We begin on the surface that the binder covered: a stretch of β-strands and neighbouring loops on an SH3b domain-containing protein from Gemmatimonadota, where aromatic and aliphatic side chains lay among charged ones. The partner was a helical minibinder of 79 residues.

The target sequence: MPGGFRSPGATGGAILAAPDGDTLAVAAPSSEVEVMRREGSWVRVRLEGWMWMPESEGAQADPAEAPTALEPQALQGAPEDHVGRVVAWSLQFISLERAEAVRTDFFEGEPFLLARFGGSDGPFVYVAVPPDRLTEVDGLVPLERIDVTGRIRTGASALTGAPIIDLITLDRSREEE

The starting binder: SYEEVRREFEEVMEKVDEVREENEELVEGDPLIRGAFEFLEKIRRAFYRTPDLGNRYDLLGIARAVFRYAQLLIEERMR

Structure prediction before any mutation:
């Protein structure tokens, strides 16, 4: 998938999907980028600004990519092999949390949902929520079923081993009678 | 502070242990409830292995959330 992950710092104009990957964008010479992480001489960057995108709440890429049929258990066996892929999961909502300070899993203060993947033995998962989309989630009720699509940030959190996805869409299971 | 977060975490985990013991049959017999307590044990181990204060507060918050979830499941099964 050319719409990859991870970058830290300003490195010159071209922002690539991965080291030696496809060009995603070219930052203006005068722009500043946020360094997300380093992998040798490559840095994963974020342009710290605003893009005109009416639903800009945390979406890092166009969600038009069709979800893959990966489940959380499959990610744990190879947690980095699926980063950047889109999944569609039915989850049981547990709570909305905020990260204190964890650079490997979350940025400081990042909101995320704690949830459980469906099925009787479903693992716990995290769904990172863009801060400007909190109104979409702050009304969720514990144990409520939600259908999410998201982009895999990691198949296994460094703290707990639970996978992390970045929220793309969220629908409440609407048949609340 | 380190002392505050450790005290609070230990208080949560003491209650976790009490509820698990009081509901031993249900916890062993229900995969969802069992999995929640297994995840709480992972959190307990992670807490003592991490020196970072922010990570400890994150683990405390997650432990509280998972414990409340486990209690809700137990209550639902007892109806």
């Amino acid at each position: 998938m050319p719409g990859g992950f991870r970058s830290p710092g300003a490195t010159g104009g071209a922002i690539l999907a991965a080291p030696d990957g496809d060009t995603l964008a070219v930052a203006a010479p005068s722009s500043e980028v946020e360094v997300m992480r380093r992998e040798g001489s490559w840095v994963r960057v974020r342009l710290e600004g605003w893009m005109w995108m009416p639903e800009s709440e945390g979406a890092q890429a166009d969600p038009a990519e069709a979800p893959t049929a990966l489940e959380p258990q499959a990610l744990q066996g190879a947690p980095e092999d699926h980063v950047g892929r889109v999944v569609a999961w039915s989850l049981q909502f547990i709570s909305l949390e905020r990260a204190e300070a964890v650079r490997t899993d979350f940025f400081e203060g990042e909101p995320f949902l704690l949830a459980r993947f469906g099925g009787s033995d479903g693992p716990f998962v995290y769904v990172a929520v863009p801060p400007d989309r909190l109104t979409e989630v702050d009304g969720l009720v514990p144990l409520e079923r939600i259908d999410v699509t998201g982009r895999i940030r990691t198949g296994a959190s460094a703290l707990t081993g639970a996978p992390i996805i970045d929220l793309i869409t969220l629908d409440r299971s609407r048949e609340e009678e | 502070s380190y002392e505050e977060v450790r005290r609070e975490f230990e208080e949560v985990m003491e209650k976790v242990d009490e509820v698990r013991e009081e509901n031993e049959e249900l916890v062993e017999g229900d995969p969802l409830i069992r999995g929640a307590f297994e995840f709480l044990e992972k959190i307990r181990r992670a807490f003592y292995r991490t020196p970072d204060l922010g990570n400890r507060y994150d683990l405390l918050g997650i432990a509280r959330a998972v414990f409340r979830y486990a209690q809700l499941l137990i209550e639902e099964r007892m109806r």

Nothing here was measured at the bench; every structure and every effect on binding came from computation. The binder faced the target with its second and third helices, and every residue I number above 79 belongs to the target. Each mutant was built on the working design, the best so far, and compared with it.

## Mutant 1

With the starting binder as the baseline, L32Y/A65Y sharply lowered predicted affinity. The binder's Leu32, on helix 2, had rested against Arg116 and Ser120 and made backbone hydrogen bonds with both. Ala65, on helix 3, had only grazed the target's Ile94, Ser95, Glu97 and Leu114. The mutant could not be placed reliably, so crowding by either new ring was only a guess.

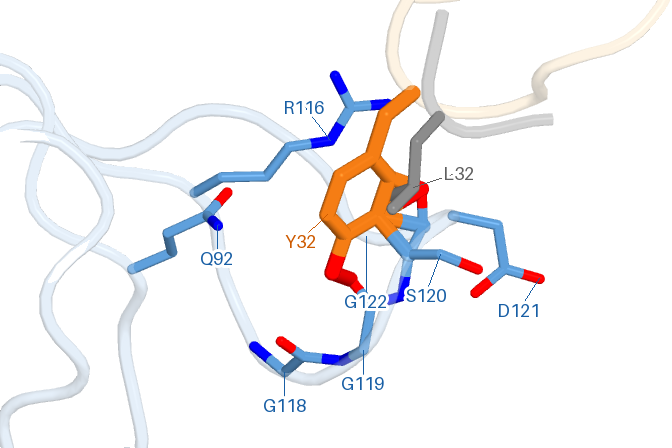
L32Y near the target's Arg116 and Ser120, with the old side chain in gray, the new one in orange and target residues in blue. Only one of the repeated predictions is pictured each time, with dashes for its possible hydrogen bonds; the discussion ignores those that don't recur across predictions.

## Mutant 2

G35Q/A65L was expected to lower affinity greatly. The binder's Gly35, on helix 2, had sat at the edge of contact with Arg116 and Phe124. Again no trustworthy complex emerged. Both mutations enlarged small residues facing the target, and a light contact may mean close clearance with no room to fill.

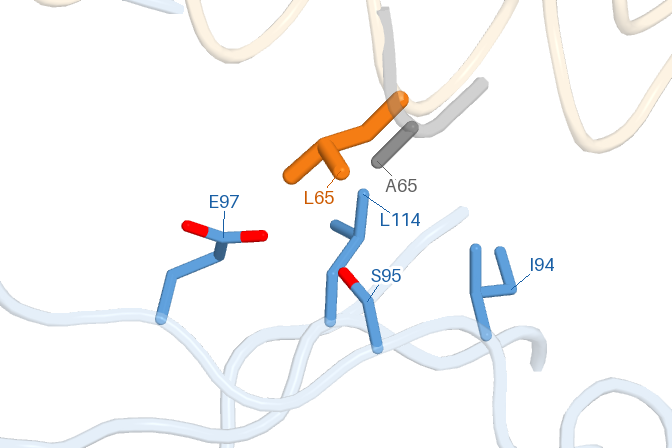
A65L beside the target's Ile94, Ser95, Glu97 and Leu114.

## Mutant 3

Predicted engagement of the target intensified with T50E/N55A, and this became the working design. The binder's loop residue Thr50 had no consistent contact, whereas Glu50 just reached the target's Leu159. On helix 3, Asn55 had leaned on that leucine, and Ala55 touched it more lightly. These contacts hardly explained the gain. Alanine favors helices and spares a polar amide from lying against a hydrophobic group, but neither mutation was tested alone.

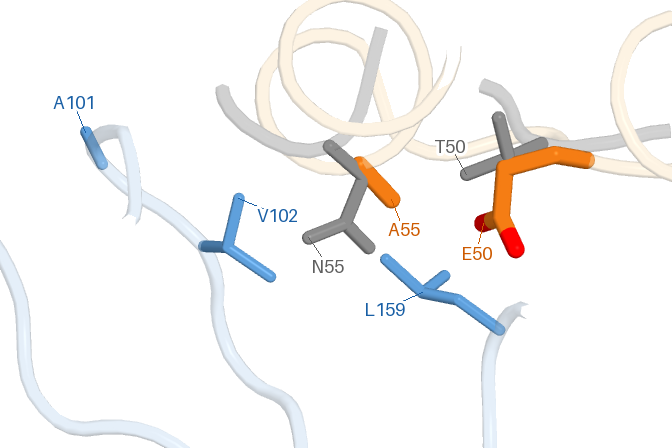
N55A and T50E with the target's Ala101, Val102 and Leu159.

## Mutant 4

In the predictions, the binder bearing L32D/Y69W fell far short of the working design. Tyr69, on binder helix 3, had hydrogen-bonded to Gln92 and Arg116 while nestling against Ile94, Phe124 and Leu143. Tryptophan is bulkier and lacks that hydroxyl, and aspartate removed the hydrophobic surface that Leu32 had offered Arg116. Either could have mattered, but there was no dependable pose to inspect.

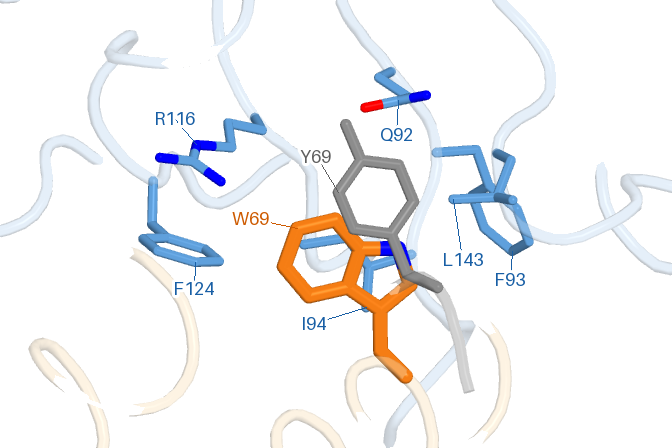
Y69W among the target's Gln92, Ile94, Arg116, Phe124 and Leu143.

## Mutant 5

Following A36I, the target was predicted to be bound far worse than by the working design. This single mutation on binder helix 2 clearly carried the loss, yet the contacts did not explain it: alanine and isoleucine both just brushed Arg116 and Phe124. Perhaps the larger, β-branched side chain disturbed how the helices sat together.

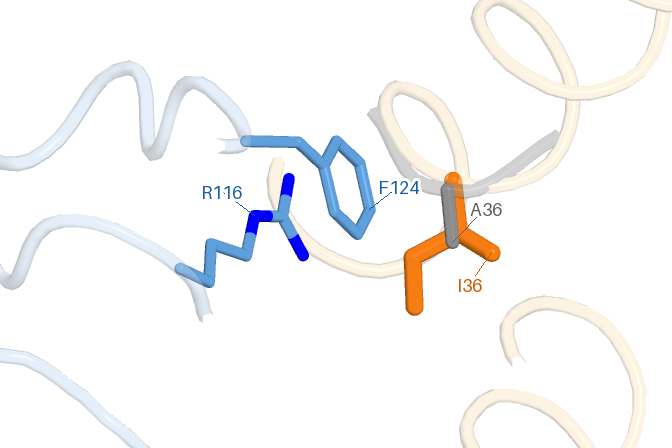
A36I opposite the target's Arg116 and Phe124.

## Mutant 6

Against the working design, Y69M/E76L cut predicted affinity severely. Methionine could supply neither the ring of the binder's Tyr69 nor its hydrogen bonds to Gln92 and Arg116. Glu76, farther along helix 3, had only skimmed Leu143. The complex could not be modelled with confidence; I suspected the tyrosine, though the pair could not establish that.

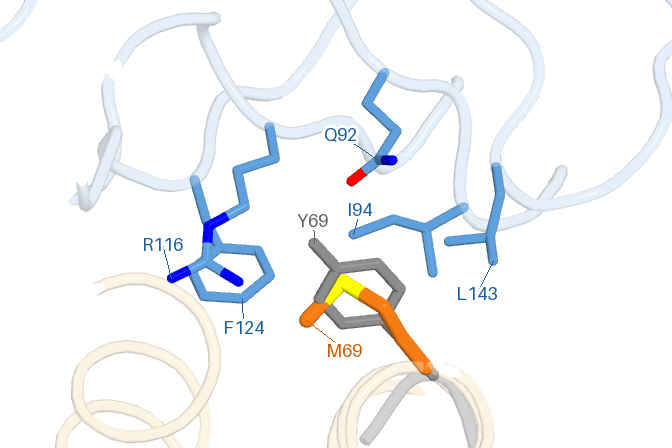
Y69M surrounded by the target's Gln92, Ile94, Arg116, Phe124 and Leu143.

## Mutant 7

R49A/D58S was expected to lower affinity. Binder position 49, on helix 2, made no lasting target contact with either side chain. Asp58, on helix 3, had lain against Ala99 and Glu100 and hydrogen-bonded to the Glu100 backbone. Serine kept that bond but lost Ala99, while the binder's Leu73 gained contact with Leu143. The shorter, uncharged serine may have fitted this loop less well, though losing Arg49 could also have contributed.

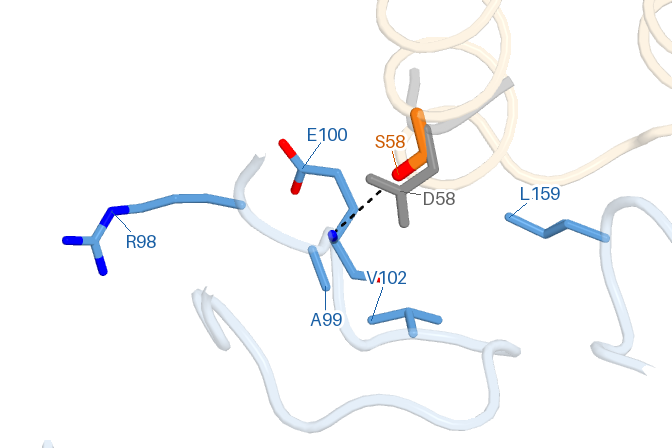
D58S beside the target's Ala99, Glu100 and Val102.

## Mutant 8

Modelled engagement waned with G54E/L59Y, both on binder helix 3. Gly54 had lightly touched Glu100 and Ala101; Glu54 pressed against Ala101 but brought its negative charge close to Glu100. Tyr59 retained leucine's contact with Leu159 and added a hydrogen bond to its backbone. Other contacts appeared, including a bond from the binder's Lys42 to the Thr160 backbone, but Asp58 lost Ala99 and Ile62 lost Tyr126. Repulsion and disturbed packing plausibly outweighed the new bonds.

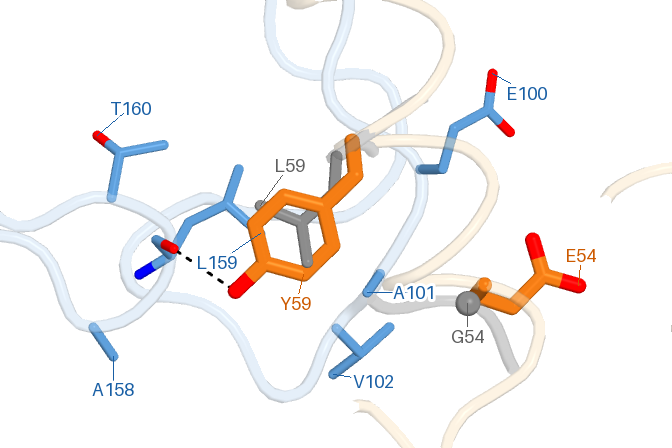
L59Y and G54E near the target's Glu100, Ala101 and Leu159.

## Mutant 9

The binder bearing L32W outperformed the working design in the predictions and replaced it. Tryptophan preserved leucine's backbone hydrogen bond and contact with Arg116, and extended onto the target's Gly118 and Gly122. Glycines leave the backbone exposed, so this loop probably offered a good resting place for a broad, flat ring. Here the credit belonged to one mutation.

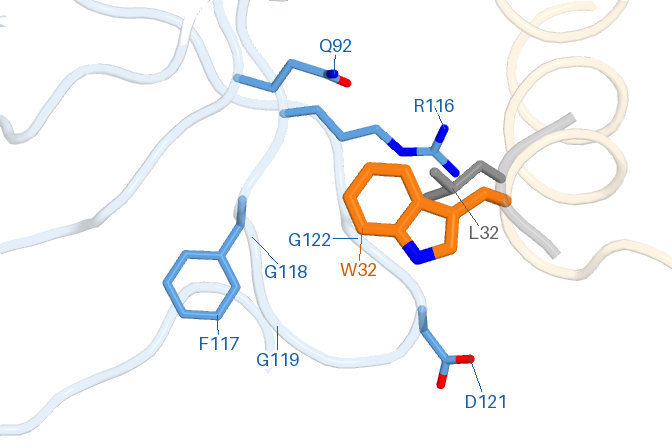
L32W with the target's Arg116, Gly118 and Gly122.

## Mutant 10

After Y57R/V66I, the target was expected to be bound better than before, and both helix 3 mutations were carried forward. Arg57 lay against Glu100 as tyrosine had, now offering a complementary charge, although no salt bridge was seen. Ile66 kept valine's contact with Phe124 and also reached Leu114. Better electrostatics, fuller hydrophobic packing or both could have accounted for the gain.

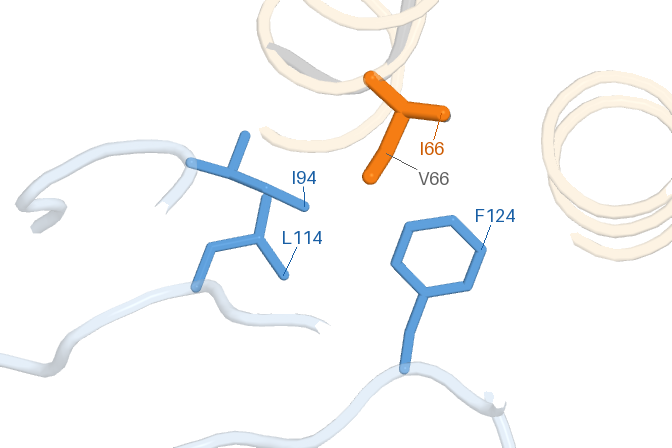
V66I facing the target's Ile94, Leu114 and Phe124.

## Mutant 11

Relative to the new working design, Y69L lowered predicted affinity steeply. The binder's Leu69 still met Ile94, Phe124 and Leu143, but all contact with Gln92 and Arg116 disappeared, hydrogen bonds included. This mutant isolated the position and suggested that hydrophobic bulk was insufficient: tyrosine served both the greasy patch and its polar rim.

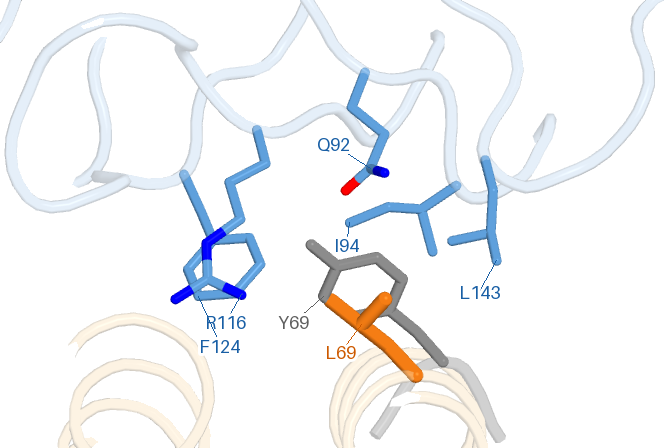
Y69L amid the target's Gln92, Ile94, Arg116, Phe124 and Leu143.

## Mutant 12

W32E/R57Y was expected to weaken binding. The binder's Glu32 kept the backbone bond to Arg116 and touched Ser120, but gave up tryptophan's packing against Arg116, Gly118 and Gly122, and formed no salt bridge. Tyr57 still met Glu100, without the positive charge. Nearby, Asp58 gained contact with Leu159 as Ala55 lost it. Losing the indole was a likely cost, though the reversal at 57 may have shared the blame.

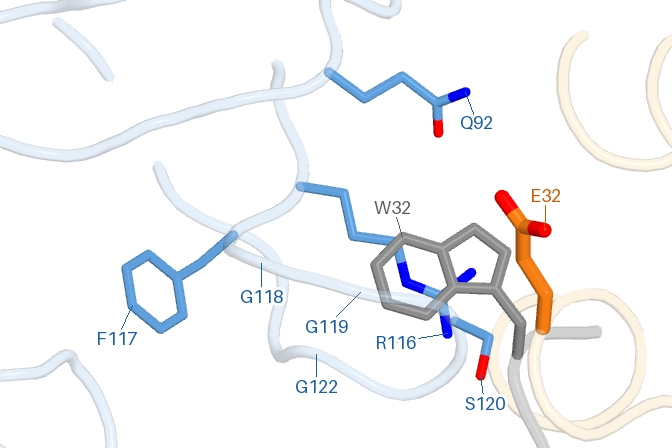
W32E next to the target's Arg116, Gly118, Ser120 and Gly122.

## Mutant 13

Computed engagement declined with A36G/A55L. The binder's Gly36 remained in marginal contact with Arg116 and Phe124, like alanine. Ala55 by now sat against Leu159, and leucine kept that contact while adding Arg103, so no lost contact explained the result. Glycine may have destabilized helix 2, or leucine may have been an awkward neighbour for the charged arginine.

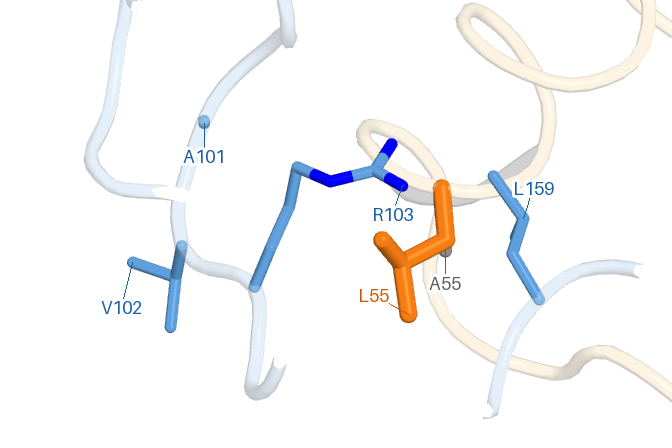
A55L near the target's Arg103 and Leu159.

## Mutant 14

The binder bearing D58R/L59W was predicted to perform far below the working design. There, Asp58 hydrogen-bonded to the backbone of Glu100 and Ala101 and formed a salt bridge with the target's Arg103. Arg58 retained only the Glu100 bond. Trp59 touched Thr160 as well as Leu159, and the binder's Glu50 took up a bridge to Arg103, but contacts from Ile62 to Tyr126, Ala55 to Leu159 and Trp32 to Gly122 vanished. The charge reversal and the larger ring may together have shifted the interface.

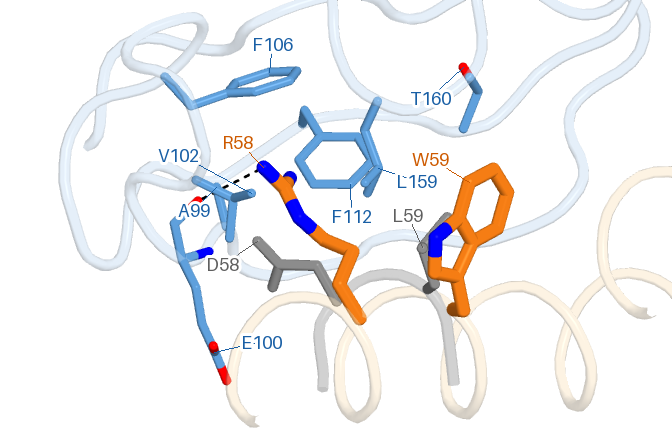
D58R and L59W with the target's Ala99, Glu100, Leu159 and Thr160.

## Mutant 15

Following F39I/Y69W, the target was expected to be bound much more weakly. The binder's Phe39, on helix 2, had spanned Phe124 and Thr160, a reach that isoleucine might not match. Tryptophan again removed the Tyr69 hydroxyl. No convincing pose was found, and the two effects could not be separated.

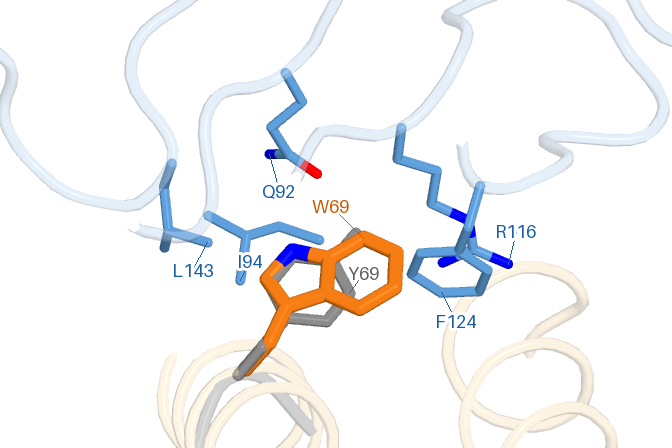
Y69W, with the mutant laid onto the earlier design's pose, among the target's Gln92, Ile94, Arg116, Phe124 and Leu143.

## Mutant 16

Compared with the working design, L73Q brought a large drop in predicted affinity. Leu73, on binder helix 3, had only fringed Gln92, Arg116 and Leu143. Glutamine stayed faintly in touch with Gln92 and Leu143, while the binder's Tyr69 lost its packing against Gln92. That was a small visible change for such a loss; leucine may have braced the tyrosine or shielded its hydrogen bonds from water.

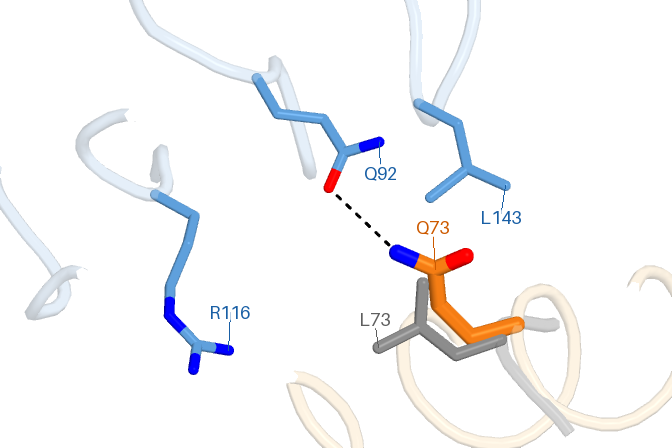
L73Q beside the target's Gln92, Arg116 and Leu143.

## Mutant 17

L59F/A65L was expected to reduce affinity heavily. The binder's Phe59 kept contact with Leu159, and Leu65 pressed on Glu97 and Leu114, which alanine had only grazed. Trp32 and Asp58 found new neighbours, but Trp32 lost Gly122, Phe39 lost Thr160 and Ala55 lost Leu159. The added bulk seemed to reseat the binder at the expense of existing contacts, though I could not assign that to either mutation.

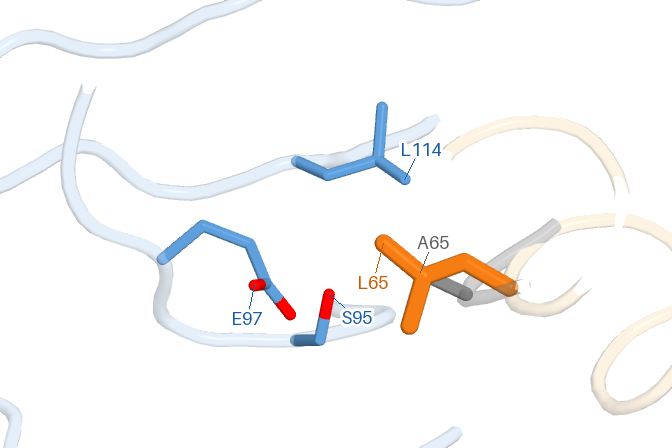
A65L against the target's Ser95, Glu97 and Leu114.

## What the predictions favored

The best design overall was mutant 10, carrying L32W/T50E/N55A/Y57R/V66I. It was predicted to bind far better than the starting binder, with a confidently modelled interface.

Its sequence: SYEEVRREFEEVMEKVDEVREENEELVEGDPWIRGAFEFLEKIRRAFYREPDLGARRDLLGIARAIFRYAQLLIEERMR

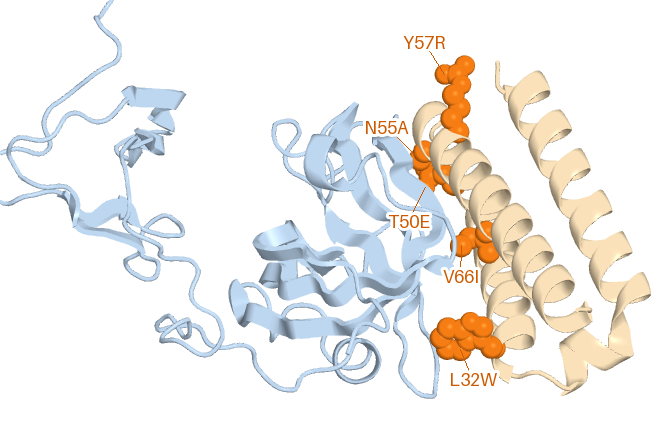
The whole final complex, with the target in pale blue, the binder in pale orange and side chains that differ from the start as orange spheres.

The predictions favored a hydrophobic centre with precisely placed polar groups. Binder position 69 called for tyrosine, reaching from Ile94, Phe124 and Leu143 to hydrogen-bond with Gln92 and Arg116, with leucine nearby at 73. Position 32 did best with tryptophan across Arg116 and the glycine-rich loop. The binder's Phe39, Ile62, Ile66 and Leu72 completed the cover over Phe124, Tyr126, Leu114 and Leu143, although none was tested alone.

At the other end, the favored arrangement put the binder's Asp58 against the loop backbone and Arg103, Arg57 beside Glu100, and the modest Ala55 and Leu59 against Leu159, with Glu50 nearby. These preferences all came from paired mutations.

The clearest things to avoid were leucine at 69, glutamine at 73 and isoleucine at 36, where alanine did best. With less certainty, the predictions also argued against enlarging Gly35 or Ala65, aromatic rings at 59, acids at 32 or 54, and removing the negative charge at 58. Extra contacts tended to help when they left the existing ones in place.